Side-chain changes in a minibinder against bacterial holo-[acyl-carrier-protein] synthase

The site on bacterial holo-[acyl-carrier-protein] synthase posed a problem of mixed chemistry. Aromatic and aliphatic side chains lay among arginines, lysines and carboxylates, so a binder had to cover nonpolar surface while accommodating charges of both signs. All structures and outcomes here came from a structure prediction model, and none was tested experimentally.

Target sequence: MYIGIDIIEIKRIERLFSSNEGFLRKIYTEKEVEYCNQKKNKYQHFAARFATKEAVFKALGTGWIGAMKWTDIELLNDEMGKPYLNLYGSVKELANKKNINNISVSVSHCRDYAIAQVLLVPGSM

Starting binder: SPGFTYDRVYDAMERHKPRLPPADRRYVESILRELREAEERGEPIRELLDDIAVVFLMIANKVGDDDVFDLLE

The 73-residue binder met the target through its second, third and fourth helices. Each mutant was made from, and compared with, the best design so far, called the parent.

(1) A23L/Y27Q/D50L/F69L underperformed the starting design in silico. Leucine at 50 could not keep the aspartate's hydrogen bonds to the target's N20 and F23 backbone. Binder Q27 lost the tyrosine's hold on target W70, L69 no longer reached target L16, and position 23 moved from target G63 to G61. Any of these could have contributed.

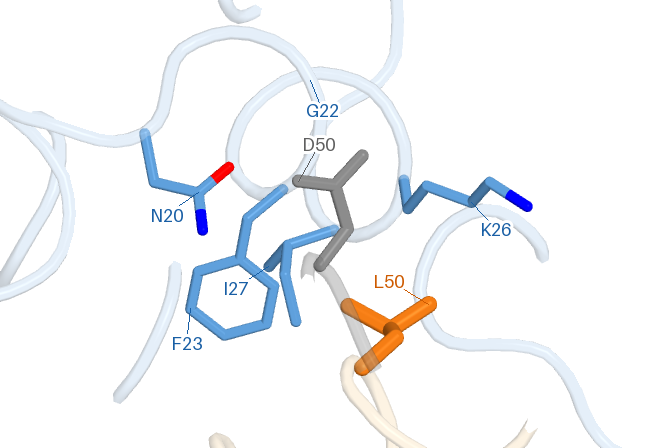
D50L near target N20, F23 and K26, with the old side chain gray, the new one orange and target residues blue. Here and below, any dashes link polar atoms that lie close in one sampled model; the text follows the consensus of the predictions, so the two can differ.

(2) H16K/A23L/R26G improved predicted binding and became the parent. Where alanine had touched only the target's G63, leucine also reached F57 and W64, a plausible nonpolar gain. Binder G26 gave up the arginine's hydrogen bond to the target's T62 backbone, while binder N61 gained one to that of E9. Position 16 made no lasting contact.

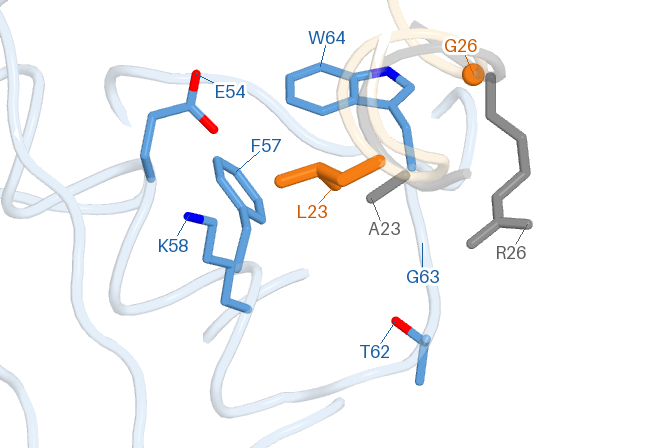
A23L and R26G near target F57, T62, G63 and W64.

(3) D11A/E40R/M58V was more likely to bind, by the model, and was carried forward. Valine at 58 lay against the target's F50, whereas methionine had met W70, and binder V54 gained contact with target K26. The shorter side chain may have fitted better, although the other changes, which removed negative charge away from the interface, may also have mattered.

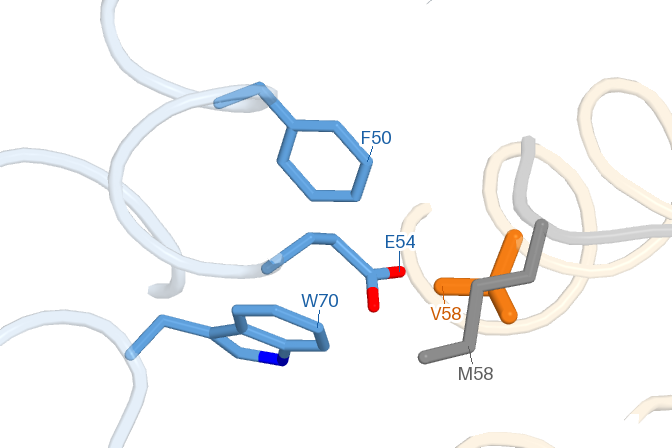
M58V near target F50, E54 and W70.

(4) L23K/D50I/V58T/D65E greatly reduced predicted binding. The model could not place it reliably, leaving the cause uncertain. In the parent, L23 had rested on the target's F57 and W64, and V58 on F50, aromatic surfaces that a charge and a hydroxyl would probably suit less well.

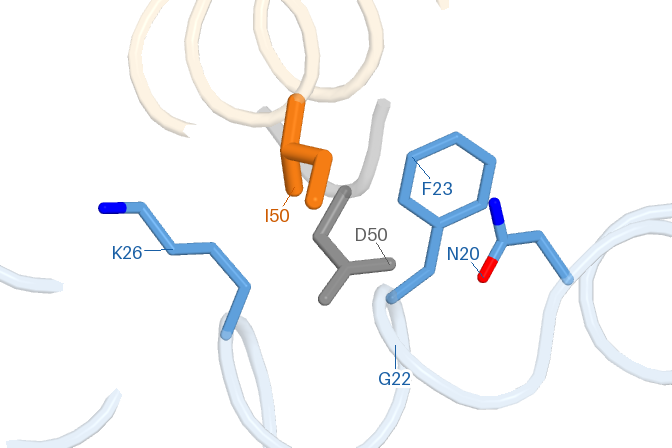
D50I near target N20, G22, F23 and K26.

(5) D50L/A60Q/D70Q underperformed badly in silico, with no dependable binding arrangement. It removed the carboxylate that had paired with the target's R15 and enlarged binder A60, whose backbone had bonded to target R12. It also replaced the binder's D50, which had sat against target G22, F23 and K26, where a polar group may be preferred.

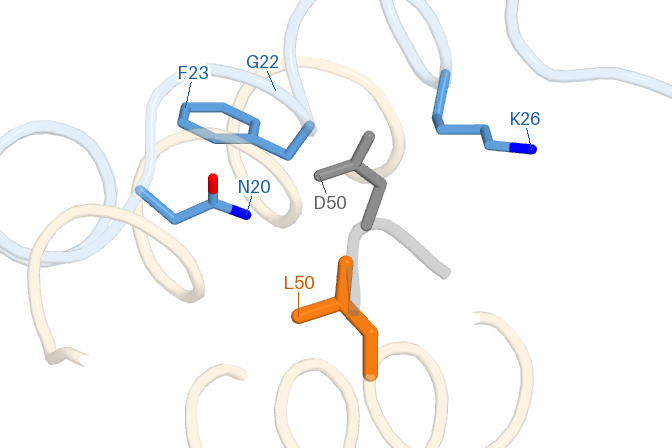
D50L laid onto the parent's pose, near target G22, F23 and K26.

(6) D24N/I52V/E73D was far less likely to bind, by the model. The amide at 24 removed a like charge near the target's E54, and D73 only grazed target S19. However, the binder shifted, losing the hydrogen bond from its Y27 to target W70 and the contact of its A53 with target L16. Position 52 had no stable target contact, and the contacts did not explain the movement.

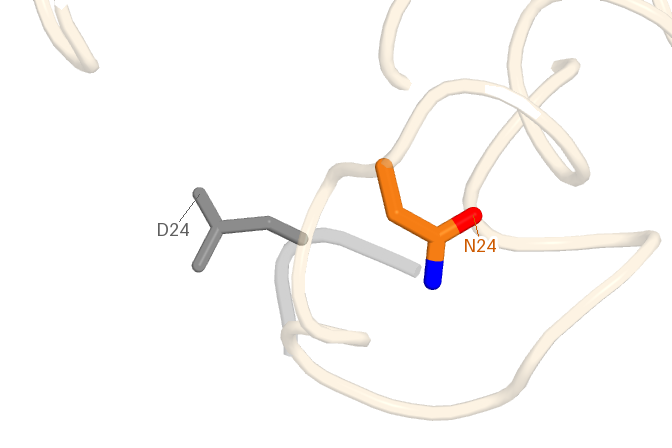
D24N with the old binder laid onto the new pose, and no target residue near enough to draw.

(7) With Y27M/L57M/F69L, predicted binding fell sharply. Methionine at 57 kept the leucine's partners, the target's R12, I13, L16 and F50. Binder M27, however, lost target W70, L69 lost target L16, and L23 slipped off target F57 and W64. Removing the two aromatic rings may have loosened the interface, despite a new salt bridge from binder K62 to target E54.

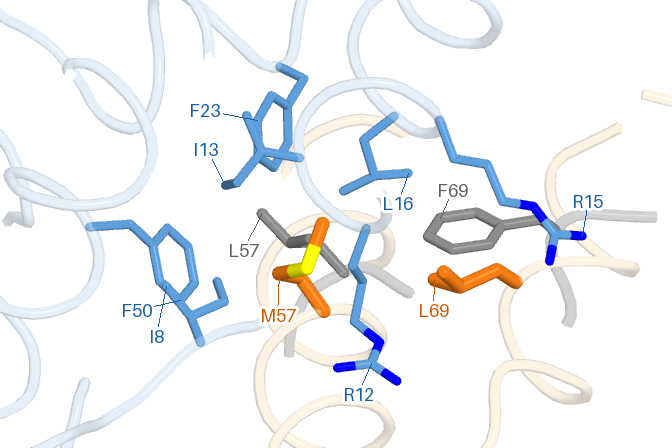
L57M and F69L near target R12, I13, R15, L16 and F50.

(8) L49M/D51K/L57I/D66E fell far below the parent in silico. Reversing the charge at 51 broke its salt bridge with the target's K26, and the lysine went to target G66 in a shifted pose. Isoleucine at 57 kept target F50 and gained I27 but left R12, I13 and L16. Binder E66 preserved the salt bridges to target R12 and R15, making charge reversal or altered branching the likelier cause.

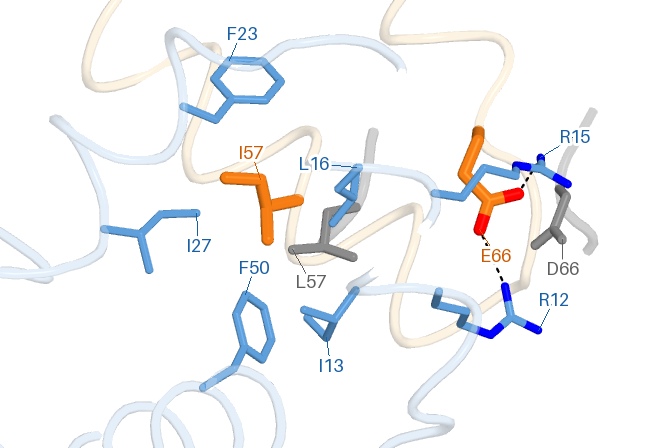
L57I and D66E near target R12, R15, I27 and F50.

(9) By the model, G26L/D51M/N61W was much less likely to bind, and its position was uncertain. Methionine at 51 could not form the parent's salt bridge with the target's K26. Tryptophan at 61 may have been too bulky where asparagine had lain against target I8, and leucine at 26 added bulk near target W64.

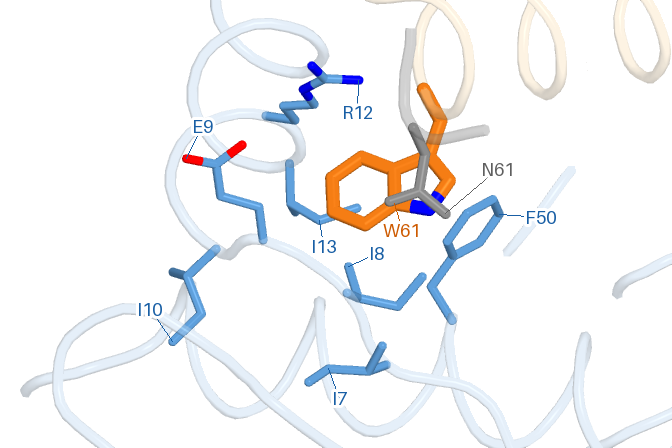
N61W near target I8, E9, R12 and F50.

(10) Predicted binding was reduced for A60V/N61D/F69W. Aspartate at 61 still touched the target's I8 but brought a negative charge near D6 and E54, which was probably repulsive. Binder V60 touched target R12 without the former backbone hydrogen bond. Binder W69 retained target R15 and L16, but the salt bridges from binder D66 and D70 to R15 disappeared.

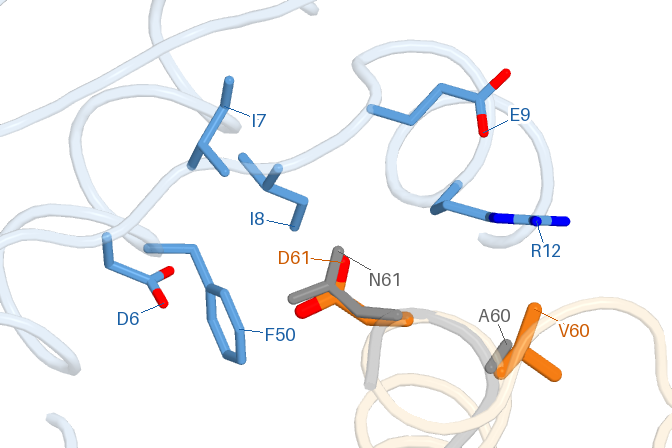
N61D and A60V near target D6, I8 and R12.

(11) L49Y/D51Y/F69L underperformed the parent by a wide margin in silico. Tyrosine at 49 made fuller contact with the target's N20, but tyrosine at 51 merely brushed K26, without the salt bridge. Binder L69 again failed to reach target L16, and L23 lost target F57, G63 and W64, suggesting a disturbance well beyond the changed positions.

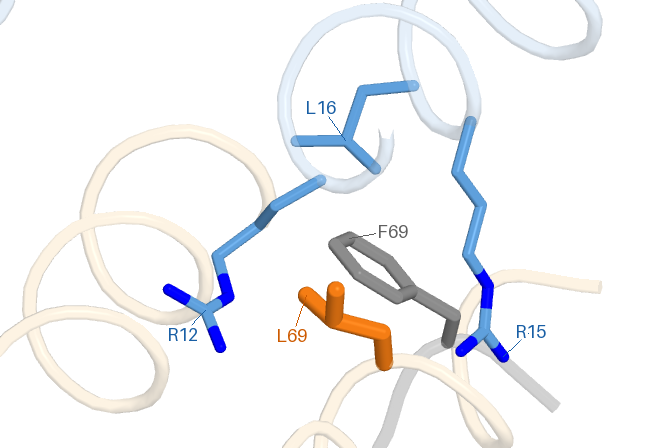
F69L near target R12, R15 and L16.

(12) Y27Q/L49R/L57A/D70Q was far less likely to bind, by the model, which found no reliable placement. Alanine at 57 could hardly have filled the leucine's space among the target's R12, I13, L16 and F50. The mutant also lacked the ring that had met target W64 and W70, and one carboxylate partner of R15.

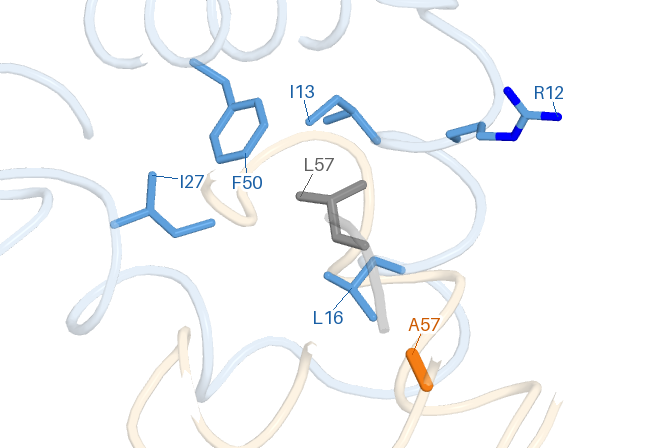
L57A laid onto the parent's pose, near target R12, I13, L16 and F50.

(13) S30Y/L49I/D50A/A53I lowered predicted binding greatly and gave no trustworthy complex. Small binder residues had sat beside the target's W64 (S30) and L16 (A53), so their larger replacements may have crowded the interface. Alanine at 50 also removed the carboxylate near target K26.

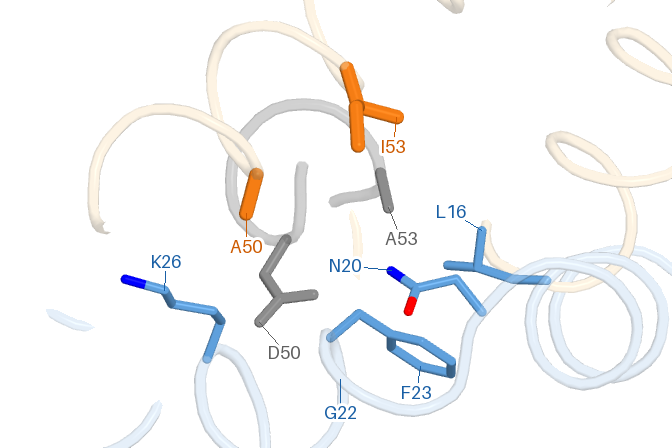
D50A and A53I laid onto the parent's pose, near target L16, F23 and K26.

(14) In silico, D24E/Y27R/V55A/N61R performed far worse than the parent and could not be positioned with confidence. Glutamate at 24 retained the charge that had lain near the target's E54. Arginines replaced the binder's Y27, which had met target W64 and W70, and N61, which had met target I8; long charged side chains may have suited neither place.

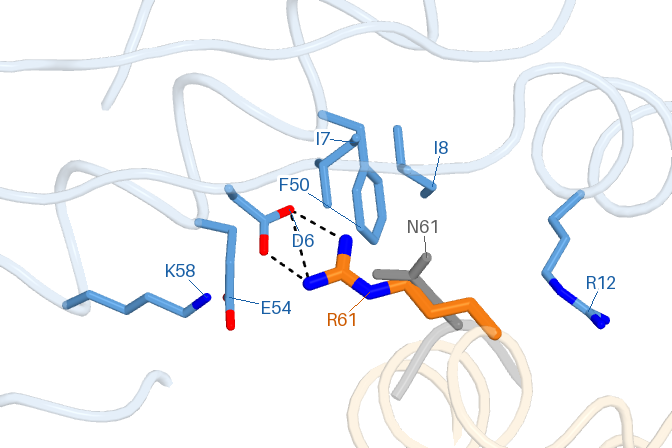
N61R near target D6, I8, R12 and E54.

(15) A53L/V58I/D65R/F69L showed a large drop in predicted binding, and its placement was unresolved. It enlarged the residues facing the target's L16 and F50, put a positive charge near target R12, and removed the ring from target R15 and L16. Crowding, repulsion and lost packing were all possible.

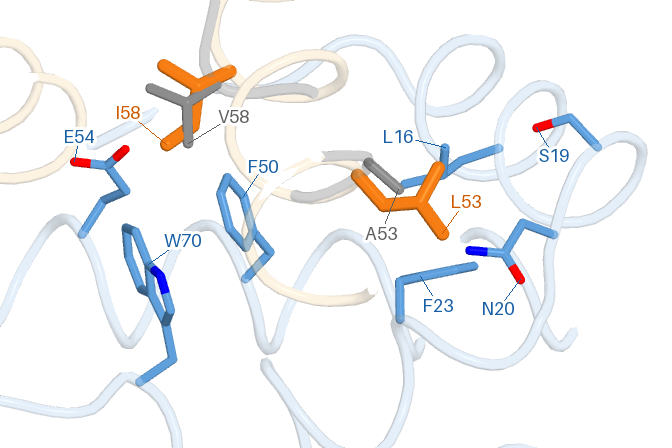
A53L and V58I laid onto the parent's pose, near target L16, F23, F50 and W70.

(16) D7E/M13I/D24N/E73D outperformed the parent in silico and was kept. Asparagine at 24 turned a like-charge approach to the target's E54 into a hydrogen bond. Binder D73 took over the pairing with target R15 from D66 and D70, and the F69 backbone also bonded to R15, although binder Y27 lost its hydrogen bond to target W70. Positions 7 and 13 made no persistent target contact. Since mutant 6 also carried D24N/E73D, either I52V was harmful there or D7E/M13I helped here.

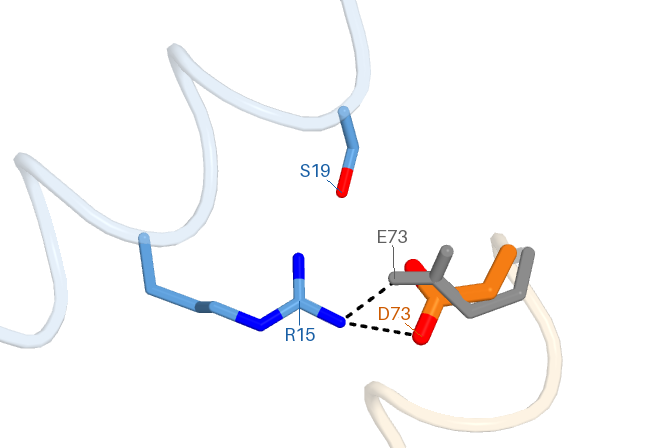
E73D near target R15 and S19.

The best design was mutant 16, which carried D7E/D11A/M13I/H16K/A23L/D24N/R26G/E40R/M58V/E73D. It had a confidently modelled interface and was far more likely to bind than the starting design, by the model.

Final binder: SPGFTYERVYAAIERKKPRLPPLNRGYVESILRELREAERRGEPIRELLDDIAVVFLVIANKVGDDDVFDLLD

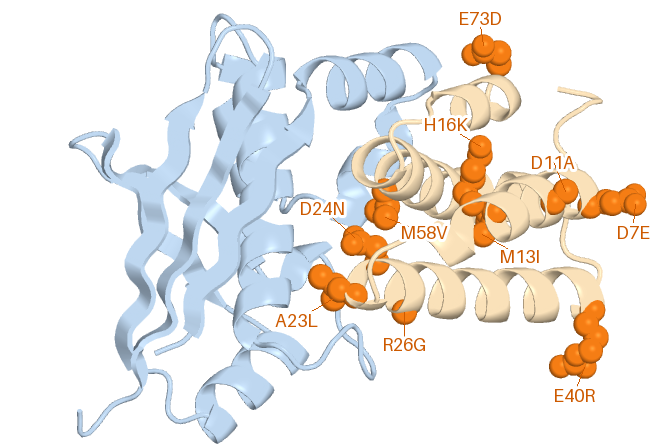
The final complex, with the target pale blue, the binder pale orange and side chains that differ from the start as orange spheres.

Because changes always came in groups, preferences at single positions remained inferences. The predictions favored a nonpolar centre on the binder's third helix: leucine at 57 against the target's I13, L16 and F50, valines at 54 and 58 near W70, and small alanines at 53 and 60. On either side, they favored leucine at 23 against target F57 and W64, tyrosine at 27 against W64 and W70, and phenylalanine at 69 against R15 and L16.

Around this centre, the predictions favored aspartates at binder positions 50 and 51 near target K26, at 66 for R12 and at 73 for R15. Lysine at 62 paired with target D6, while neutral asparagines suited position 24, beside target E54, and position 61, beside I8. The changes to avoid were those found only in mutants with reduced predicted binding: removing the carboxylate at 50 or 51, replacing Y27, L57 or F69, enlarging A53 or A60, and putting charge or bulk at 61.